Mutating a minibinder against a bacterial transferase

The target is a bacterial transferase, or possibly one domain of it.

Target sequence: MVGIFYKIYQFLYILSLKITKGSSFVFNGKISSSGFFKIEIAKNAKLTIRGNITLKSGTIIGVRKNAQLTIDDGCFFNRNCSIICREEITIGKNCLFGESVKIYDNDHKLLAGKIYKDEYITSSIVIEDECWIANDVNILKGSYIPKNTVVGAMSLVNKRLEQSGIYAGIPAVFKRAI

Starting binder sequence: DVETLIFSFRGPDGNEFEFSLELPGNTPRSIAEAILRAAARSGPEARRIIEFQARLFARLFGVDYEAARRRVEQ

Modelled complex:
Amino acid sequence: MVGIFYKIYQFLYILSLKITKGSSFVFNGKISSSGFFKIEIAKNAKLTIRGNITLKSGTIIGVRKNAQLTIDDGCFFNRNCSIICREEITIGKNCLFGESVKIYDNDHKLLAGKIYKDEYITSSIVIEDECWIANDVNILKGSYIPKNTVVGAMSLVNKRLEQSGIYAGIPAVFKRAI
Amino acid sequence: DVETLIFSFRGPDGNEFEFSLELPGNTPRSIAEAILRAAARSGPEARRIIEFQARLFARLFGVDYEAARRRVEQ
């Protein structure tokens, strides 16, 4: 019984996004989920999902004003992930994201000893195909993760990773080839 | 440029079924008609469930369900 209401809710939610967001929500395929997830698409933003993905409960995708987020086929986002895009985030095919992974291409602006709550500094994020991002990893602005890369639990990625392999730590550093 | 969404539901007997929804547009009317076309392509059990979804959708988005049904049946 509970699962049927869930499916009805998800069905109507996705169709309402198609109606209200039009060309800003480009999606063909299936979103699999066993829980509530949230998709926010702001003015002049674009969310493109290319194929089938999984969004487990508590996961939030927010595409802010003028931003573009692309998620390719086969991606799996476990519970309580957060993707907040203010410029551009591109995620390749068949990526696995553990619980509570955070992906932010933005920070609040800091200037002359002040924190600007309504201004942001951004830098694009690219995650290539077939990456495994373990639980509680933070991926911050300007990150590049090459294909077939594993990022160990609780790590921080805040720069371009130069080669495929296993990374871990704060900040994440190369550990070994797979 | 026809967008295709894939949905799944659990039937009364516990079986899962999937259906595809081919959207030529994103207006409430065009979506209601797409749901009904998907129902027409389905077996009796799945059809009944998908038609129920079409009625629910039409009610929530202000679509004349019977007009949409007649248009699809033509």
């Amino acid at each position: 019984m509970v699962g049927i209401f869930y499916k009805i809710y998800q069905f109507l939610y996705i169709l309402s996004l198609k109606i209200t967001k039009g060309s800003s929500f480009v999606f063909n395929g299936k979103i699999s989920s066993s829980g509530f997830f949230k998709i926010e698409i702001a003015k002049n933003a674009k969310l493109t999902i290319r194929g089938n993905i999984t969004l487990k409960s508590g996961t939030i995708i927010g595409v802010r004003k003028n931003a573009q987020l692309t998620i390719d086929d086969g991606c799996f986002f476990n519970r309580n992930c957060s993707i907040i895009c203010r410029e551009e985030i591109t995620i390749g095919k068949n990526c696995l994201f553990g619980e509570s992974v955070k992906i932010y291409d933005n920070d609040h602006k800091l200037l002359a000893g002040k924190i600007y709550k309504d201004e942001y500094i951004t830098s694009s994020i690219v995650i290539e195909d077939e990456c495994w991002i373990a639980n509680d990893v933070n991926i911050l602005k300007g990150s590049y993760i090459p294909k077939n890369t594993v990022v160990g639990a609780m790590s921080l990625v805040n720069k371009r990773l130069e080669q495929s392999g296993i990374y871990a730590g704060i900040p994440a550093v190369f550990k070994r080839a797979i | 440029d026809v967008e295709t969404l894939i949905f799944s539901f659990r039937g009364p007997d516990g079986n899962e079924f999937e259906f595809s929804l081919e959207l030529p547009g994103n207006t409430p009317r065009s979506i209601a008609e797409a749901i009904l076309r998907a129902a027409a392509r389905s077996g009796p059990e799945a059809r009944r469930i998908i038609e129920f979804q079409a009625r629910l959708f039409a009610r929530l988005f202000g679509v004349d369900y019977e007009a949409a049904r007649r248009r699809v049946e033509q």

Every structure and outcome here comes from a computer prediction, not from an assay.

Mutating binder Ile6 to Thr is predicted to render the binder far less potent at binding the target. Ile6, in the first strand, makes a backbone hydrogen bond with target Gly29 and packs against Gly29 and Lys30. With Thr, the complex cannot be modelled confidently. Both side chains are beta-branched and suit a strand, so the loss may reflect Thr's smaller, more polar surface.

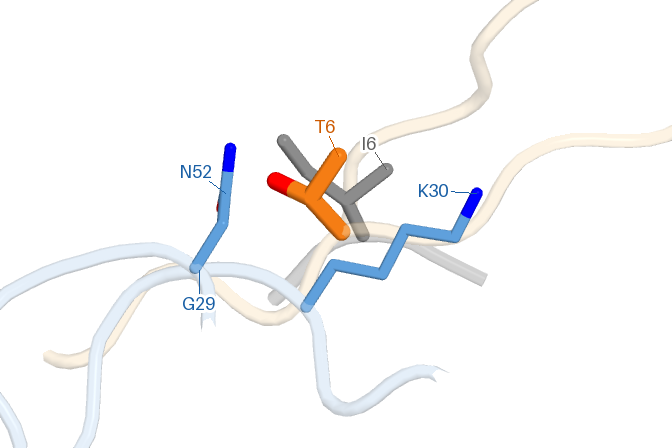
Ile6 to Thr, laid onto the earlier pose near target Gly29, Lys30 and Asn52, with the old side chain gray, the new one orange and target residues blue. These views use one predicted model apiece and draw its polar contacts as dashes; the text follows the consensus of the predictions, so the two can differ.

Probably, binder Ser8 to Asp leaves the binder holding the target more tightly in the prediction. Ser8, in the same strand, hydrogen bonds to target Lys7, whereas Asp forms salt bridges with both Lys7 and Lys30. A negative charge between these lysines is the likely benefit. Elsewhere, binder Glu3 gains a hydrogen bond to the backbone of target Phe27, and binder Leu5 reaches target Lys18. This mutant becomes the running best.

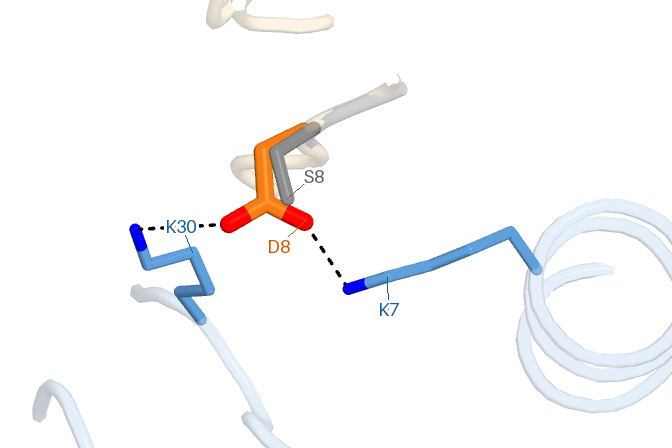
Ser8 to Asp, with target Lys7 and Lys30.

For binder Ile31 to Met, the computed result is a large regression from the running best. Ile31, in the first helix, rests against Leu15 and Ile19 of the target's helix, and the Met mutant has no dependable placement. Met is also hydrophobic but longer and more flexible, which suggests that shape matters here.

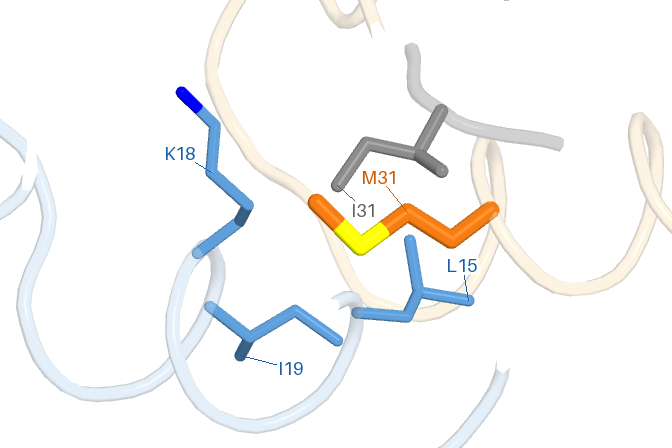
Ile31 to Met, with target Leu15, Lys18 and Ile19.

Binder Phe7 to Leu renders the binder much less potent in the model. From the first strand, Phe7 lies against target Phe11, Ile14 and Leu15. Leu leaves the arrangement of the complex uncertain, perhaps because it cannot cover this hydrophobic patch as a broad, flat ring does.

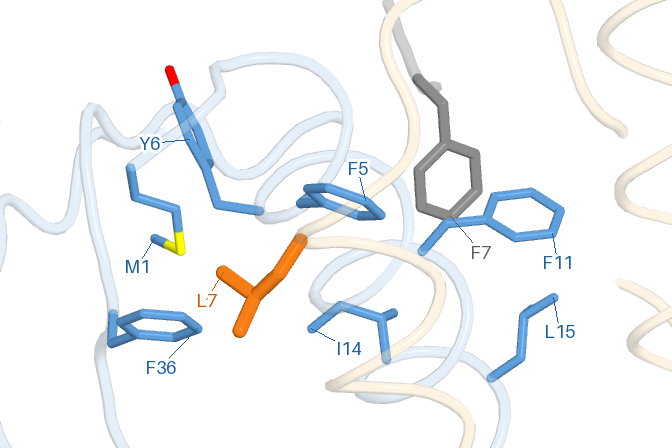
Phe7 to Leu, laid onto the earlier pose, with target residues including Phe11, Ile14 and Leu15.

Binder Leu5 to Phe probably leaves the binder bound far less tightly, according to the prediction. Leu5, also in the first strand, sits against target Lys18 and Phe27, and no reliable complex emerges with Phe. A rigid ring may fit poorly into a space that accommodates Leu.

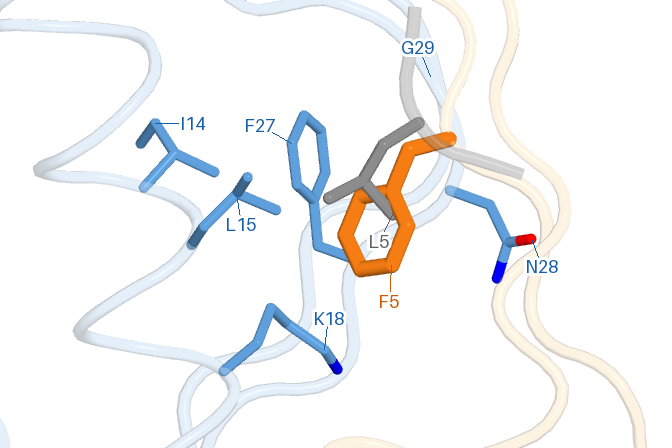
Leu5 to Phe, laid onto the earlier pose, with target residues including Lys18 and Phe27.

Binder Glu3 to Phe is computed as a steep regression from the running best. Near the start of the first strand, Glu3 forms a salt bridge with target Lys18, hydrogen bonds to the Phe27 backbone and touches Asn28. The mutant cannot be placed with confidence. A Phe side chain offers neither a charge nor a conventional hydrogen bond, which plausibly accounts for the loss.

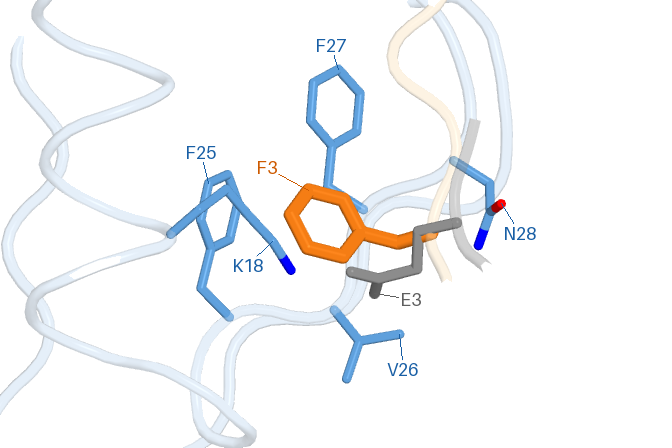
Glu3 to Phe, laid onto the earlier pose, with target residues including Lys18, Phe27 and Asn28.

Binder Phe61 to Leu is expected to render the binder far less potent. Phe61, in the second helix, contacts target Ser16 and Ile19, while the Leu mutant yields no trustworthy binding geometry. Those contacts alone do not explain so large an effect from exchanging one hydrophobic residue for another.

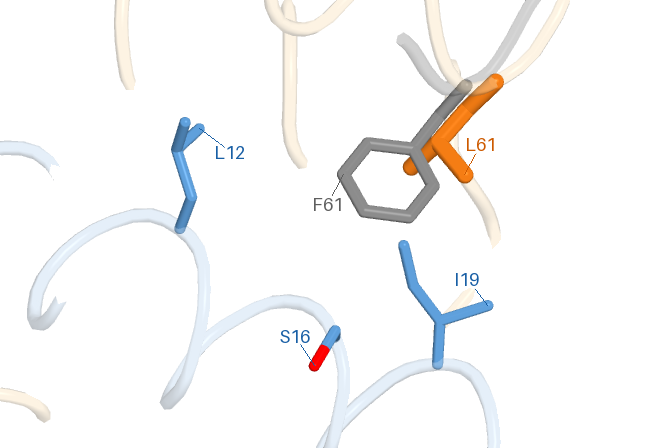
Phe61 to Leu, laid onto the earlier pose, with target Leu12, Ser16 and Ile19.

Binder Phe19 to Asp probably leaves the modelled binding much looser. Phe19, in the second strand, packs against target Phe11, but Asp makes no lasting contact. The binder shifts, and its Phe9, Leu21 and Leu60 lose touch with target Lys7, Leu15 and Leu12, respectively. Burying a charge is costly, so Asp may unsettle the whole hydrophobic cluster.

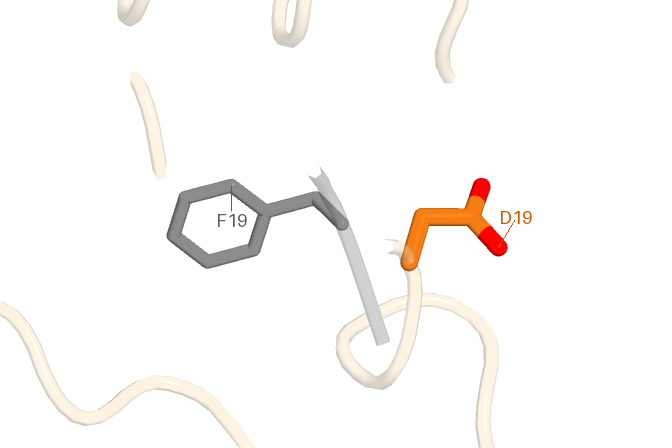
Phe19 to Asp, with the old binder laid onto the new pose and no target residue close enough to be drawn.

With binder Phe52 to Leu, the prediction is a large regression from the running best. Phe52, in the second helix, only grazes target Ile8, yet the mutant has no convincing bound structure. So faint a contact does not explain the result. The ring might instead support the binder's own fold.

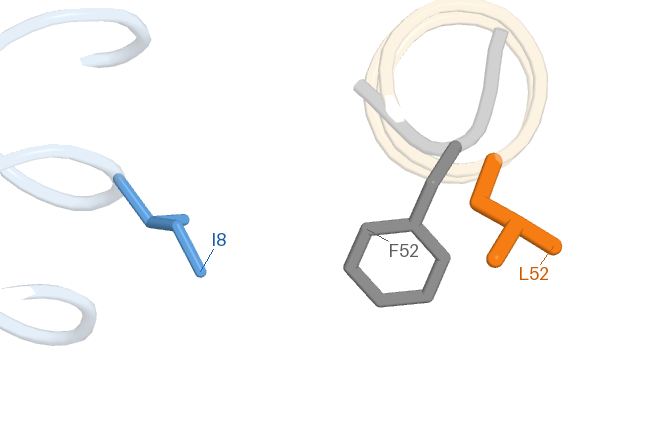
Phe52 to Leu, laid onto the earlier pose, with target Ile8.

Binder Arg10 to Glu is predicted to render the binder more potent. Arg10, in the first strand, just brushes target Ile4, and Glu has no persistent contact, so direct interactions do not account for the gain. One possibility is that reversing the charge suits a target surface bearing several lysines. Glu10 joins Asp8 in the running best.

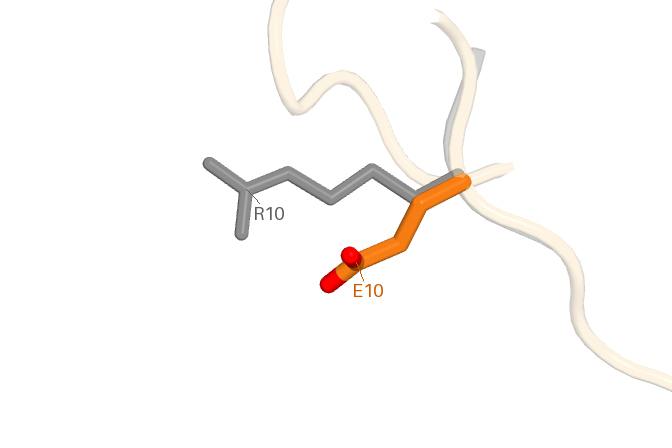
Arg10 to Glu, with no target residue close enough to be drawn.

Probably, binder Gln53 to Asp leaves the binder gripping the target far less tightly in the model. Gln53, in the second helix, leans on target Phe11, and with Asp the placement becomes unreliable. A short, charged side chain is presumably a poor neighbor for that nonpolar ring.

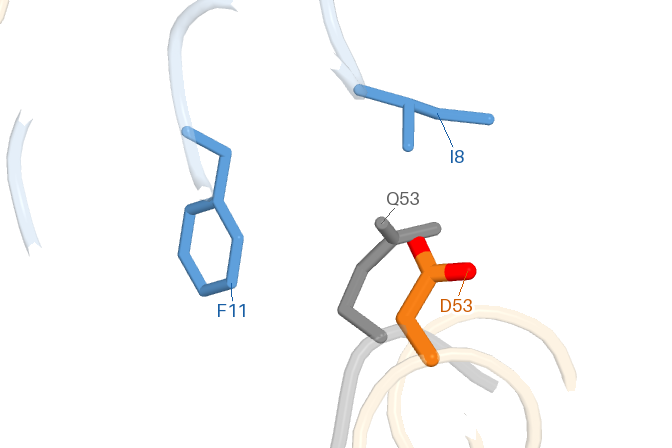
Gln53 to Asp, laid onto the earlier pose, with target Ile8 and Phe11.

Binder Leu5 to Lys gives a large computed regression from the running best. The packing of Leu5 against target Lys18 and Phe27 gives way to an uncertain complex. Lys would put a positive charge beside Lys18, where repulsion is likely. Since Phe also fares badly here, the site seems to favor a nonpolar side chain of moderate size.

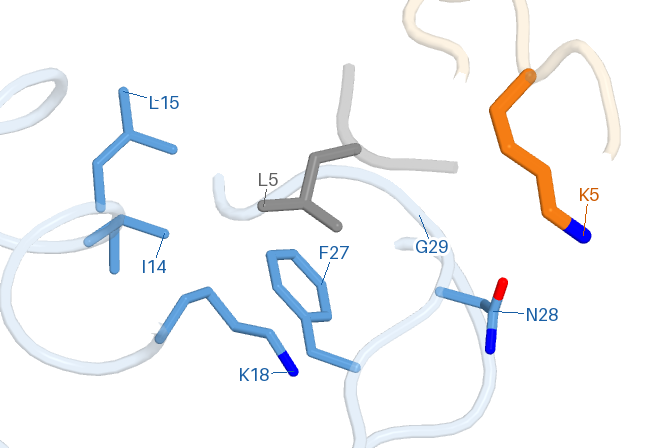
Leu5 to Lys, laid onto the earlier pose, with target residues including Lys18 and Phe27.

Binder Gln53 to Leu renders the binder more potent in the prediction. In the running best, Gln53 contacts only target Phe11, whereas Leu packs against both Ile8 and Phe11. Binder Asn26, in a loop, also gains contact with target Gly22. Leu favors helices and matches these nonpolar neighbors, a likely explanation that also fits the poor result with Asp. Leu53 is carried forward with Asp8 and Glu10.

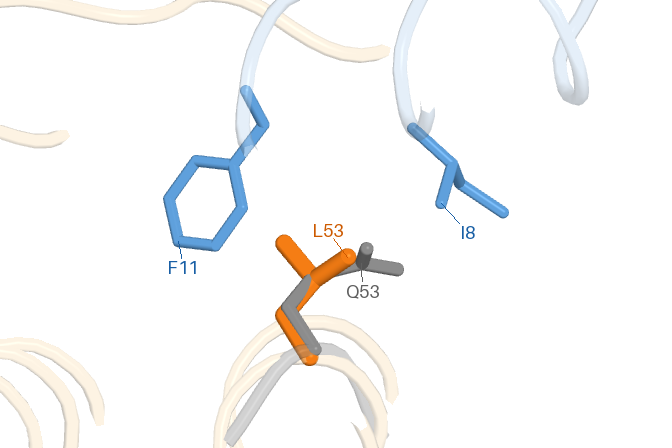
Gln53 to Leu, with target Ile8 and Phe11.

Binder Leu53 to Tyr probably leaves the binder less tightly bound, as modelled. Tyr still touches target Ile8 and Phe11, but the surrounding packing changes. Binder Phe7 gains target Leu15 and binder Leu56 gains target Ile8, while binder Phe9 loses target Ile4, Lys7 and Ile8. The larger ring may crowd Phe9 away from the target's helix. Leu53 stays.

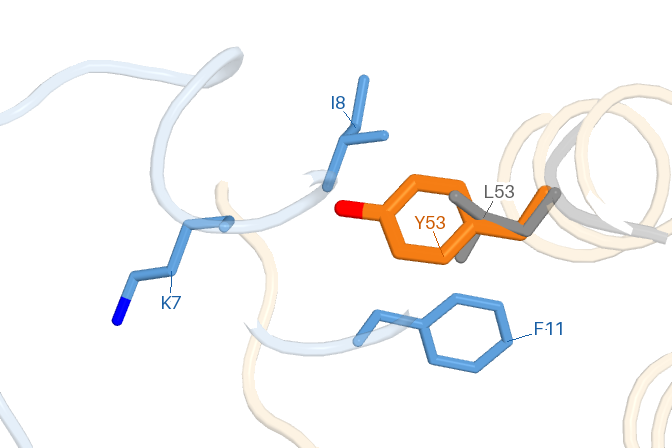
Leu53 to Tyr, with target Lys7, Ile8 and Phe11.

Binder Phe7 to Pro is predicted to fall far behind the running best. Phe7 covers target Phe11 and Ile14, and the Pro mutant has no reliable position on the target. Like Leu, Pro lacks the broad ring that this patch appears to favor. It also has no backbone NH and bends the chain, so it may disrupt the first strand.

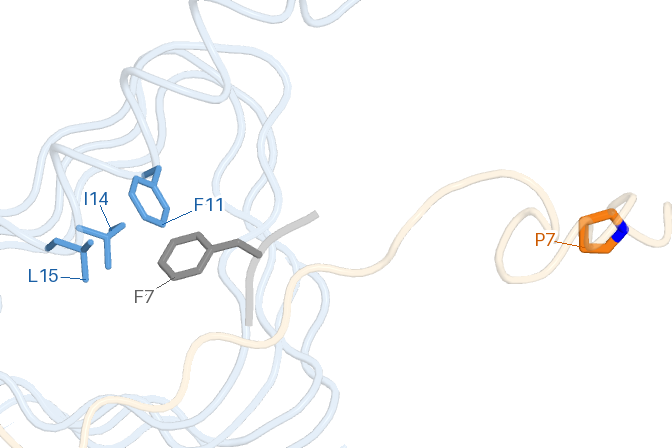
Phe7 to Pro, laid onto the earlier pose, with target Phe11, Ile14 and Leu15.

Binder Thr4 to His renders the binder neither appreciably more nor less potent in the model. Thr4, in the first strand, uses its backbone to hydrogen bond with target Asn28 and the backbone of Gly29, and His does the same. Side-chain identity probably matters less when the main chain makes the contacts. The running best keeps Thr4.

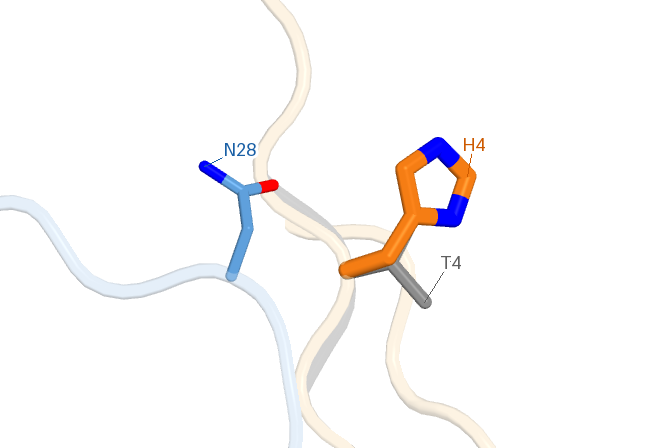
Thr4 to His, with target Asn28.

Probably, binder Phe61 to Gly leaves the predicted binding about as tight as before. Gly gives up the contacts with target Ser16 and Ile19 and makes no stable ones of its own, so the ring seems dispensable in this design. The contacts do not explain why Leu fares so much worse, although that mutant is built on an earlier design, without Glu10 and Leu53. The running best keeps Phe61.

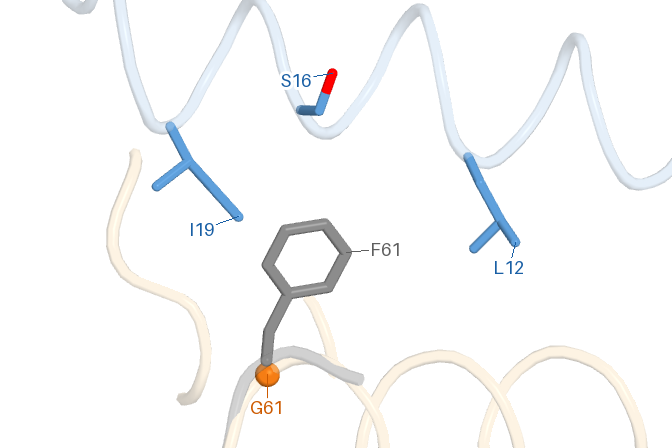
Phe61 to Gly, with target Leu12, Ser16 and Ile19.

The best design overall combines Ser8 to Asp, Arg10 to Glu and Gln53 to Leu. Its interface is modelled with confidence, and it is predicted to bind far better than the starting binder.

Final binder sequence: DVETLIFDFEGPDGNEFEFSLELPGNTPRSIAEAILRAAARSGPEARRIIEFLARLFARLFGVDYEAARRRVEQ

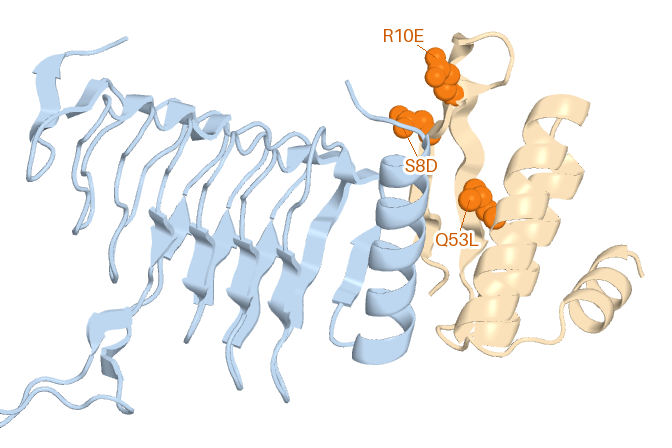
The whole final complex, with the target pale blue, the binder pale orange and the side chains that differ from the start as orange spheres.

Against this target, the predictions favor closely fitted hydrophobic side chains along the helical face formed by target Ile8, Phe11, Leu12, Ile14, Leu15 and Ile19. On the binder, that means Phe at positions 7 and 19, Ile at 31 and Leu at 53. Binder Phe9 and Phe57 also cover this face, though neither is tested. Beside it, the binder's first strand hydrogen bonds to target Gly29 through the backbone of residues 4 and 6. Position 4 accepts Thr or His, while Leu is preferred at 5 and Ile at 6.

Around this core, the predictions favor acidic side chains near the target's lysines: binder Glu3 at Lys18, and binder Asp8 between Lys7 and Lys30. They also favor binder Glu10 and Phe52, for reasons the contacts leave open, and give mixed evidence at position 61. They disfavor charges at binder positions 5, 19 and 53, bulky rings at 3, 5 and 53, and Pro at 7. Even swaps between hydrophobic residues call for caution, since most of those tried sharply weaken the predicted binding.